Designing a nanobody against an Arcicella protein-tyrosine-phosphatase

The nanobody covers a surface of the Arcicella protein-tyrosine-phosphatase made mostly of loops, with some helical residues. Aromatic and aliphatic side chains lie among glutamates, arginines and histidines. All structures and binding effects here are inferred by computation, not measured.

Target sequence: MFSFFQKKRDKNNPLFSNIHTDVHSHLIPGVDDGSPDMETSLQFLKALNNLGFKKIITTPHVMTDFYPNTSKDLIEKYNTLKERLVLENIDIDLQLGAEYFLDENFEHLIKNDDLLTFGDNHILIEMSFIEPYRELHQVLFNLISKGYKPILAHPERYPYFVNKLNKLDNIKDMGCAFQVNVLSLTNYYGKVVNKLAMQLFANNMVEFIGTDLHHNRHLSAIQNFPANMQKLVEKTKNLNNTL

Starting nanobody: QVQLVESGGGPVEAGGSLRLSCAASGRIGARYLLAWFRQAPGKEREFLSVLEWGNPGQSIADSVKGRFTMSRDPAKITVYLQMNGLKPEDTAVYYCAALGGEGYDSLESPEGYDDWGQGTQVTVSS

Predicted starting complex, target first:
């Protein structure tokens, strides 16, 4: 629904064209708490393209018991989605990774080299909102020793890092990059998350910016991303375009 | 939205144990937070514990640490509060709360939770 006084995003001058690549989204249909079906996935991809993204690295959850997705199954569903992009004439470079929840099964996936990577051997990881993974440092060491480049998803969303920037410094010192959610630069996730996100940017601790798009509420908020925060994102020396 | 129904309250003697249940209905995602609070007569709701639905970790208030344990049963879509060594001061209405939202101001504040059960009364006799 559009009023005469509301402007649509100009495809030639979109919000996120400077970033070029979105990393971190849940667009494989029906595999996690993201897009439920093919039509929703196609709608989200069109909308991300209209926002200026030319490349999309989608990262479905891999999580013991809740999202027990295998690399094989994700690749098959990803290929089906790519085929639909061609049929619908949607001109997006879609790539597949995964968002790995840190658990004992993930440690087995490392040992077996059964990890969906993107870019230059990057891997996206996440942890519980209640407590950090006890073996985080060992997992990071193991990943890096095998030549993987770990990225910790949305460190600003973990309550246990509030007022603990030194702990985040330690994680970065081990060679882990950070991906911050674009909506964390707004109050979408609350003031606490916003404050930590702003601290990460102020301390030059952010390598990647991502939408973490799951559903229509996310998309609506992303489409209304504030102009002043767009300027902040443009000034950040992020690595999104290297992916 | 999640609908929550607590059960398992009742009278118990000091030193005794109770296990409260909170059955959830509706869609619960892995990243949902489920919490227990209690409210004694004339007092504000007090945080007791929280867990993330899809994950093994939990946080529990210092005041009940060592006596209370939170757990879950995915097959029944239910969370539990195991209460041991009960004291008369544990007498309260016990509430289950859920947060499916994506942000927070404080996990220990009642204002941060979206959905609440009706509560179950626990009465500890001396």
């Amino acid at each position: 629904m559009f009023s005469f006084f509301q402007k649509k995003r100009d495809k030639n001058n979109p919000l996120f064209s400077n970033i070029h690549t979105d990393v971190h989204s849940h667009l494989i249909p029906g595999v996690d708490d993201g897009s439920p079906d093919m039509e929703t996935s196609l709608q989200f991809l069109k909308a991300l393209n209209n926002l200026g993204f030319k490349k999309i690295i989608t990262t479905p959850h891999v999580m013991t018991d809740f999202y027990p997705n295998t690399s094989k199954d994700l690749i098959e569903k990803y290929n089906t989605l790519k085929e639909r992009l061609v049929l619908e004439n949607i001109d997006i470079d879609l790539q597949l990774g995964a968002e790995y929840f840190l658990d004992e099964n993930f440690e087995h996936l490392i040992k077996n080299d059964d990890l969906l990577t993107f870019g230059d051997n990057h891997i996206l990881i996440e942890m519980s909102f209640i407590e950090p993974y006890r073996e985080l440092h060992q997992v990071l060491f193991n990943l890096i020793s095998k030549g993987y480049k770990p990225i910790l998803a949305h460190p600003e969303r973990y309550p246990y890092f509030v007022n603990k920037l030194n702990k985040l410094d330690n994680i970065k010192d081990m060679g882990c990059a950070f991906q911050v959610n674009v909506l964390s630069l707004t109050n979408y996730y609350g003031k606490v998350v916003n404050k930590l996100a702003m601290q990460l940017f102020a301390n030059n601790m952010v390598e990647f910016i991502g939408t973490d798009l799951h559903h229509n509420r996310h998309l609506s908020a992303i489409q209304n991303f504030p102009a002043n925060m767009q300027k902040l994102v443009e000034k950040t020396k992020n690595l999104n375009n290297t992916l | 939205q999640v609908q929550l129904v607590e059960s398992g309250g009742g009278p118990v003697e000091a030193g005794g144990s109770l296990r409260l249940s909170c059955a959830a209905s509706g869609r619960i995602g892995a990243r949902y937070l489920l919490a227990w609070f209690r409210q004694a007569p004339g007092k504000e709701r007090e945080f007791l514990s929280v867990l993330e639905w899809g994950n093994p970790g939990q946080s529990i208030a210092d005041s009940v640490k060592g006596r209370f344990t939170m757990s879950r049963d995915p097959a029944k879509i239910t969370v539990y509060l195991q209460m041991n060594g009960l004291k008369p001061e544990d007498t309260a209405v016990y509430y289950c709360a859920a947060l499916g939202g994506e942000g927070y101001d404080s996990l220990e504040s009642p204002e941060g939770y979206d959905d609440w059960g009706q509560g179950t009364q626990v009465t500890v006799s001396s």

Numbering is sequential along each chain, and residues are the nanobody's unless assigned to the target. All three binding loops make contact. CDR1 meets target Met63, Phe66, Tyr67 and Glu126, CDR2 lies along target Ser128 to Glu131, and CDR3 reaches target Arg157, Pro159, Tyr188 and His218. Each mutant is built on and compared with the working design, the best so far, which is initially the starting nanobody.

Mutant 1. In Gly57Pro + Leu107Gly, the CDR2 glycine being replaced only grazes target Ile130 and Glu131, while the CDR3 leucine rests on target Pro159. The pair is predicted to weaken binding. Pro57 fits against both target residues, but Gly107 has no lasting contact, and Tyr104 loses its hydrogen bond to the target Arg157 backbone. Losing the leucine's nonpolar surface may outweigh what proline adds.

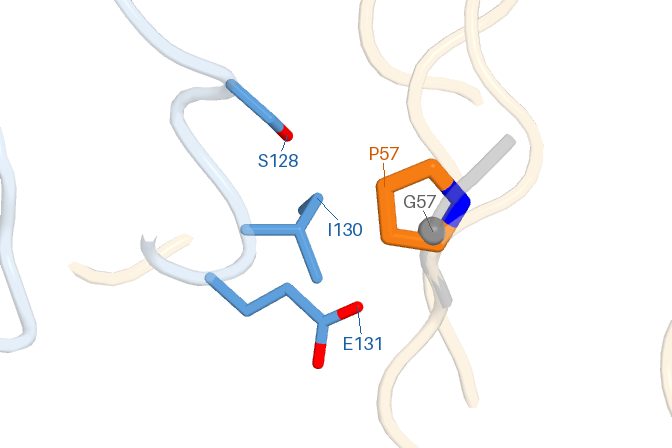
Gly57Pro beside target Ser128, Ile130 and Glu131, with the old residue gray, the new one orange and the target blue. These views use one predicted model apiece and draw its polar contacts as dashes; the discussion ignores those that don't recur across predictions.

Mutant 2. Gly54Leu + Gly57Ala + Ser59Met enlarges three lightly engaged CDR2 residues: Gly54 near target Met63 and Phe66, and the others near target Ile130. Predicted binding weakens. Leu54 now presses on target Met63 and Phe66, and Ala57 on target Ile130 and Glu131, while Met59 stays marginal. These contacts do not explain the loss; perhaps the loop benefits from glycine's backbone freedom at 54.

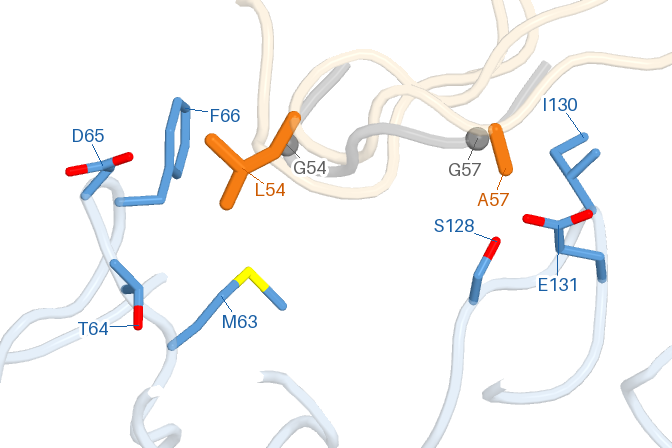
Gly54Leu and Gly57Ala near target Met63, Phe66, Ile130 and Glu131.

Mutant 3. Glu52Asp + Ser59Arg also alters CDR2. Glu52 hydrogen-bonds to target Ser128 and the backbone of target Phe129, against which it also lies; Ser59 skims target Ile130. The mutant is predicted to weaken binding. Asp52 keeps only the serine bond, Arg59 adds little, and CDR3 contacts shift. Aspartate, one carbon shorter, probably cannot reach both partners.

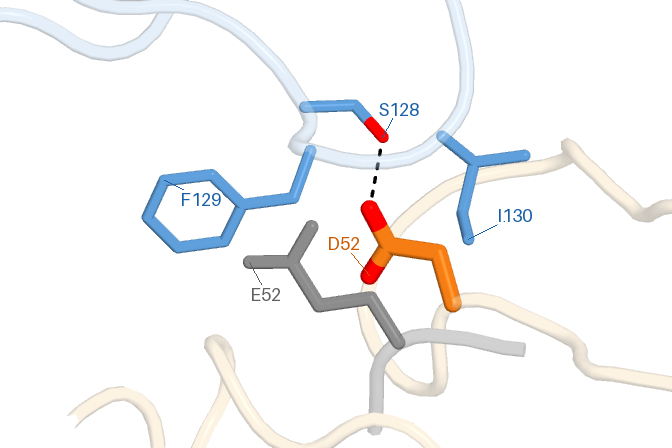
Glu52Asp with target Ser128, Phe129 and Ile130.

Mutant 4. Glu52Tyr + Gln58Trp puts aromatic rings in place of that same hydrogen-bonding glutamate and a glutamine that brushes target Ile130 and Glu131. Binding is predicted to weaken greatly. No reliable bound arrangement emerges, so new contacts cannot be assigned. The rings may crowd the target loop while removing the glutamate's bonds.

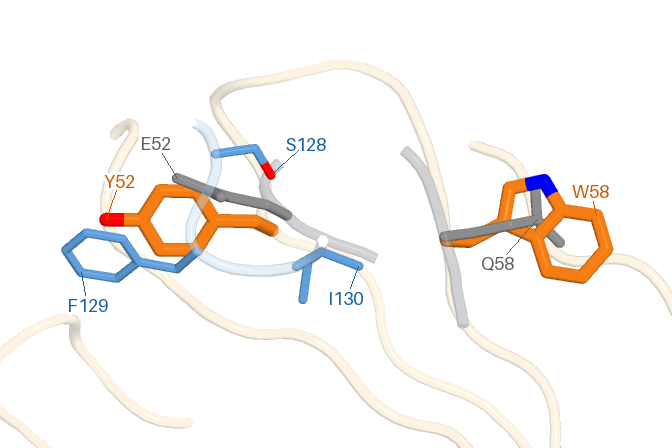
Glu52Tyr + Gln58Trp with target Ser128, Phe129 and Ile130.

Mutant 5. Asn55Ser + Gly57Lys + Glu102Asp spans CDR2 and CDR3. Asn55 leans on target Phe101, Gly57 contributes little contact, and Glu102 hydrogen-bonds to target Tyr188, His215 and His218, and through its backbone to target Arg157. The combination is predicted to strengthen binding and becomes the working design. Lys57 forms a salt bridge with target Glu131. Asp102 forms another with target Arg217, keeping the bonds to target Tyr188 and His218. Ser55 loses its packing, and Leu33 and Tyr104 shed contacts too. The new charge pairs plausibly compensate, though no single mutation can be credited.

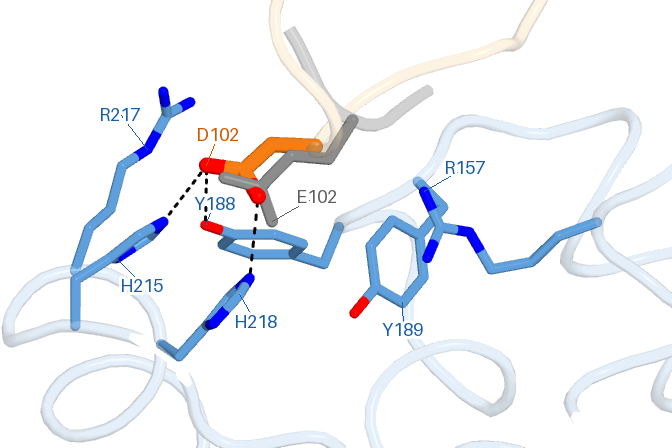
Glu102Asp among target Arg157, Tyr188, His215, Arg217 and His218.

Mutant 6. Lys57Asn + Asp105Val removes two charges: the lysine paired with target Glu131, and a CDR3 aspartate bonded to the backbone of target Lys191 and Val192. Predicted binding strengthens, and both mutations are carried forward. Asn57 hydrogen-bonds to target Glu131 and nestles against target Ser128 and Ile130. Val105 settles on target Phe129 and Pro159, and Leu33 regains target Ile130. Better burial of nonpolar surface is a likely reason, and the salt bridge at 57 appears dispensable.

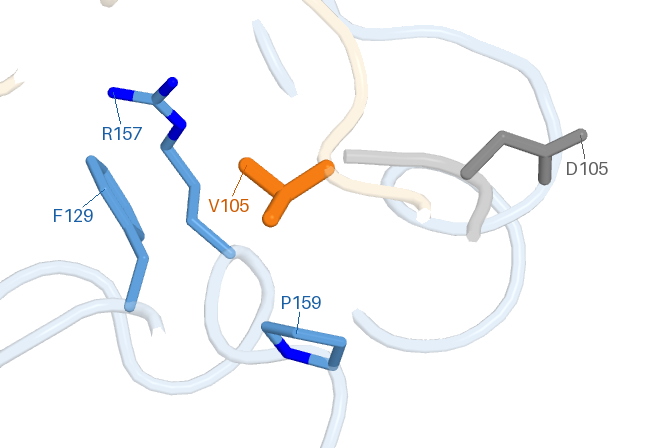
Asp105Val near target Phe129, Arg157 and Pro159, with the old binder laid onto the new pose.

Mutant 7. Val105Phe enlarges the residue sitting on target Phe129 and Pro159. Predicted binding is essentially unchanged, and valine stays. The ring leaves that patch and only brushes target Tyr189 and Val192, suggesting that the valine's packing is not essential by itself.

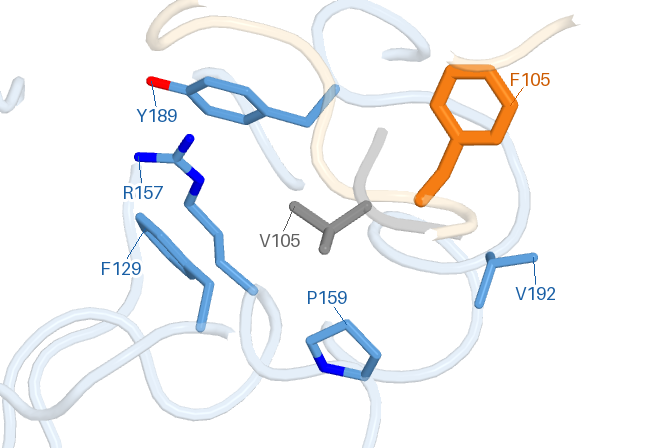
Val105Phe with target Phe129, Pro159, Tyr189 and Val192.

Mutant 8. Ala30Ser + Arg31Tyr + Leu107Trp changes CDR1 and CDR3. Ala30 lies against target Met63, Phe66 and Tyr67. Arg31 makes a salt bridge with target Glu126 and a hydrogen bond to the target Met127 backbone, while Leu107 covers target Ile130 and Pro159. The mutant is predicted to weaken binding sharply. Ser30 keeps alanine's neighbours, Tyr31 hydrogen-bonds to target His61 and Glu126, and Trp107 makes only glancing contact. A neutral tyrosine may be a poor substitute for the charge pair, although the lost leucine packing could also matter.

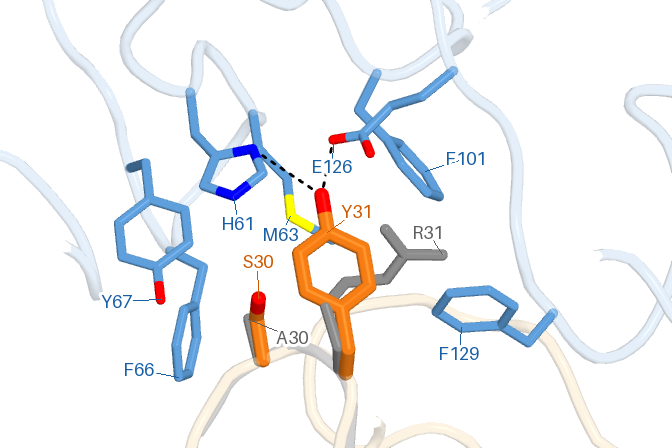
Ala30Ser and Arg31Tyr among target His61, Met63, Phe66, Tyr67 and Glu126.

Mutant 9. Ala30Ile + Trp53Val + Ser55Met concerns the target's aromatic residues. Ala30 and Trp53 share target Phe66, and in the working design Ser55 touches target Phe101. A large weakening of binding is predicted. Ile30 loses target Met63, Val53 has no stable contact, and Val50 leaves target Ile130, though Met55 reaches target Met63 and Phe101. Removing tryptophan's broad ring or crowding position 30 could be responsible.

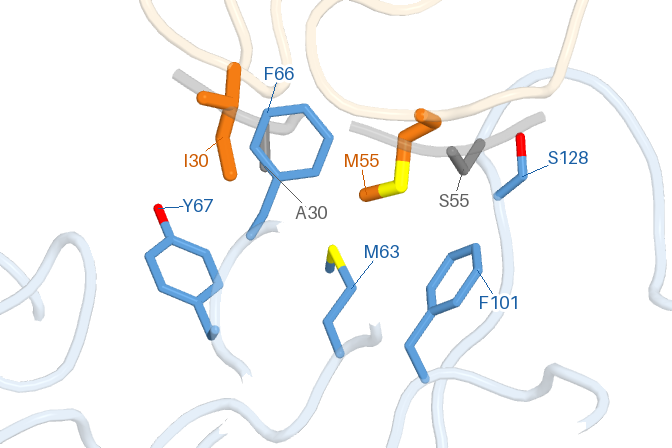
Ala30Ile and Ser55Met with target Met63, Phe66, Tyr67 and Phe101.

Mutant 10. Ala30Glu + Asp102Ser + Leu107Met replaces the alanine on target Phe66 and Tyr67, the aspartate paired with target Arg217, and the leucine on target Ile130 and Pro159. This is predicted to weaken binding severely. The complex cannot be modelled with confidence. Placing a charge against nonpolar surface and deleting a salt bridge are both plausible causes.

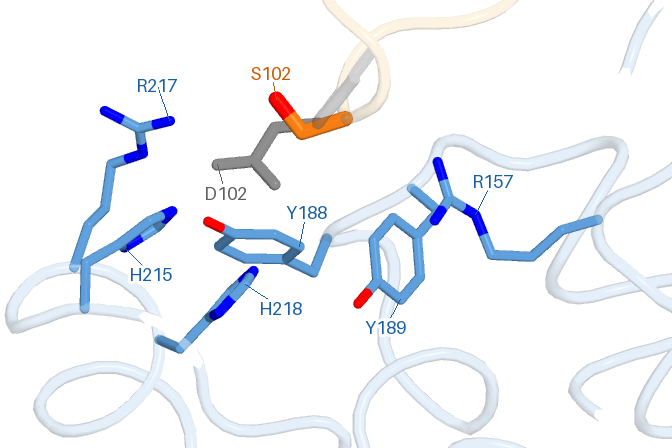
Asp102Ser laid onto the earlier design's pose, near target Tyr188, His215, Arg217 and His218.

Mutant 11. Leu51Val + Tyr104Asn shrinks a CDR2 leucine that scarcely reaches target Ile130 and a CDR3 tyrosine lying on target Tyr189 and Val192. Predicted binding stays about level, so neither mutation is kept. Val51 remains peripheral and Asn104 merely grazes target Tyr189, suggesting that the ring at 104 contributes little.

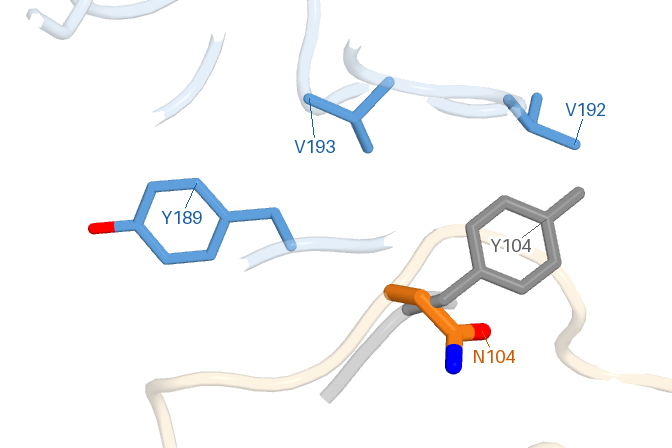
Tyr104Asn beside target Tyr189, Val192 and Val193.

Mutant 12. Gly101Ala adds a methyl group to a CDR3 residue whose backbone hydrogen-bonds to target Arg157. It is predicted to strengthen binding and joins the working design. The bond persists and no contact is added, so contacts do not explain the gain. Alanine restricts the backbone and may help hold the loop in its bound shape.

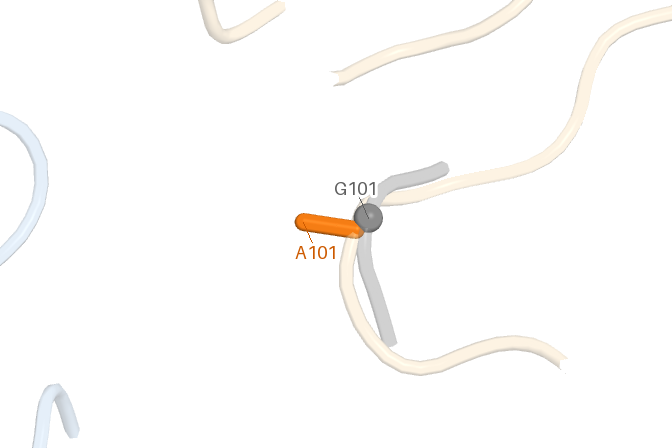
Gly101Ala, with no target residue close enough to be drawn.

Mutant 13. In Gly29Ile + Val105Phe + Gly112Lys, Gly29 of CDR1 skims target Tyr67, Val105 rests on target Phe129 and Pro159, and Gly112 of CDR3 has no regular partner. Predicted binding weakens greatly. Ile29 meets target Asp33, Phe105 this time keeps valine's partners, and Lys112 remains unengaged, while Gly103 loses a backbone bond to target Arg157. Since Val105Phe alone is neutral in mutant 7, the glycine replacements are likelier causes, perhaps through altered loop shape.

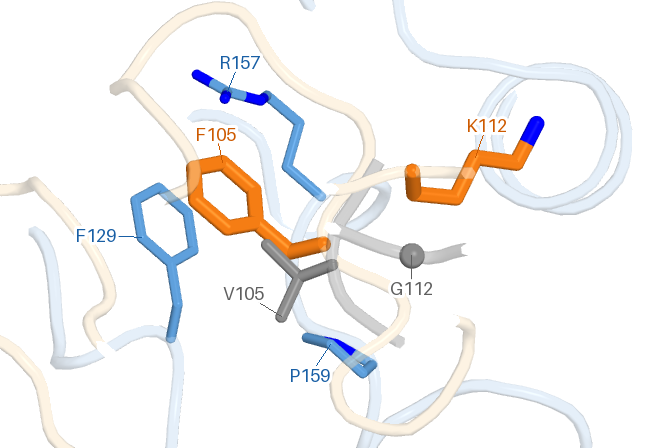
Val105Phe and Gly112Lys, with target Phe129, Arg157 and Pro159.

Mutant 14. Leu33Ile + Asn57Tyr + Asp102Glu involves all three loops. Leu33 contacts target Ile130, Asn57 bonds to target Glu131, and Asp102 engages target Tyr188, His215, Arg217 and His218. The mutant is predicted to weaken binding. Ile33 shifts to target Phe129, and Tyr57 packs without the hydrogen bond. Glu102 retains the salt bridge but loses the bonds to target Tyr188 and His218. Poorer hydrogen-bond geometry may be the cost.

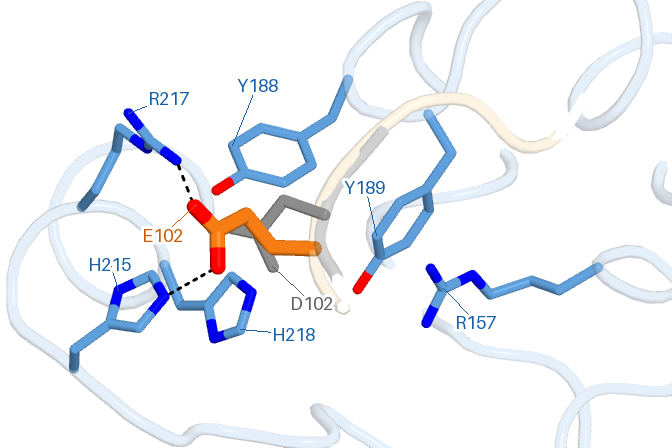
Asp102Glu among target Tyr188, His215, Arg217 and His218.

Mutant 15. Tyr104Met exchanges a ring resting on target Val192 for a flexible chain. Binding is predicted to change little, and tyrosine stays. Met104 lies against target Tyr189 and Gly190 instead, again suggesting a tolerant position.

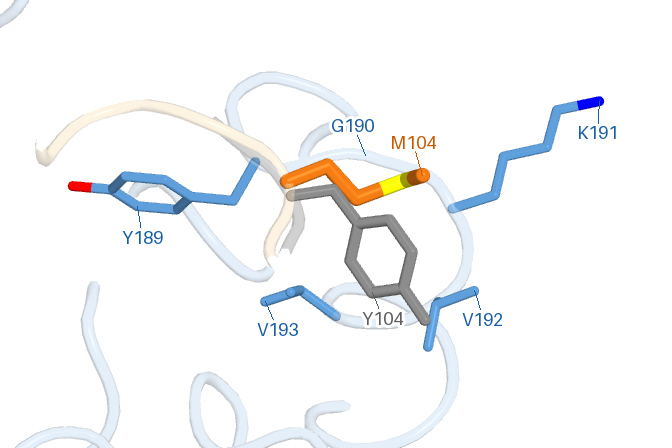
Tyr104Met beside target Tyr189, Gly190 and Val192.

The best design overall is mutant 12, which carries Asn55Ser + Gly57Asn + Gly101Ala + Glu102Asp + Asp105Val. It is predicted to bind far more strongly than the starting nanobody, with a confidently modelled interface.

Final nanobody: QVQLVESGGGPVEAGGSLRLSCAASGRIGARYLLAWFRQAPGKEREFLSVLEWGSPNQSIADSVKGRFTMSRDPAKITVYLQMNGLKPEDTAVYYCAALGADGYVSLESPEGYDDWGQGTQVTVSS

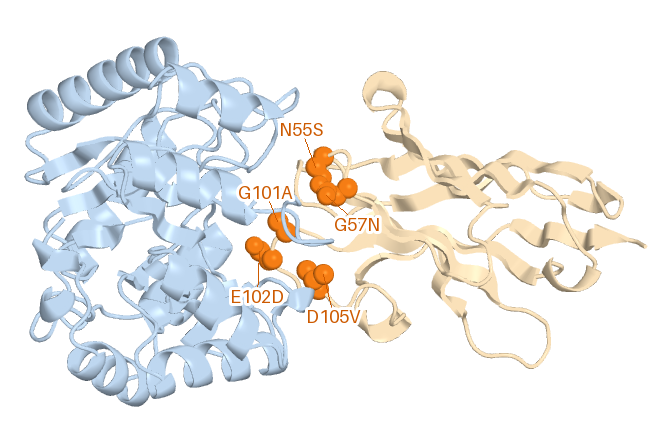
The final complex, with the target pale blue, the nanobody pale orange and side chains that differ from the start as orange spheres.

The predictions favor polar side chains of well-matched charge and length: Arg31 for target Glu126, Glu52 for target Ser128 and the Phe129 backbone, Asn57 for target Glu131, and Asp102 for target Tyr188, His215, Arg217 and His218. Around these they favor nonpolar cover, with small Ala30 and broad Trp53 at target Phe66, and aliphatic Leu33, Val105 and Leu107 across target Phe129, Ile130 and Pro159. Alanine is preferred to glycine at 101, where the CDR3 backbone meets target Arg157, while 104 and, to a degree, 105 tolerate substitution.

The predictions disfavor shortening or enlarging Glu52, enlarging or charging Ala30, giving up Arg31, Trp53, Asp102 or Leu107, and putting bulky residues in place of glycines 29, 54 and 112. Most of these preferences come from combined mutations, so each is less certain individually than the gain from Gly101Ala.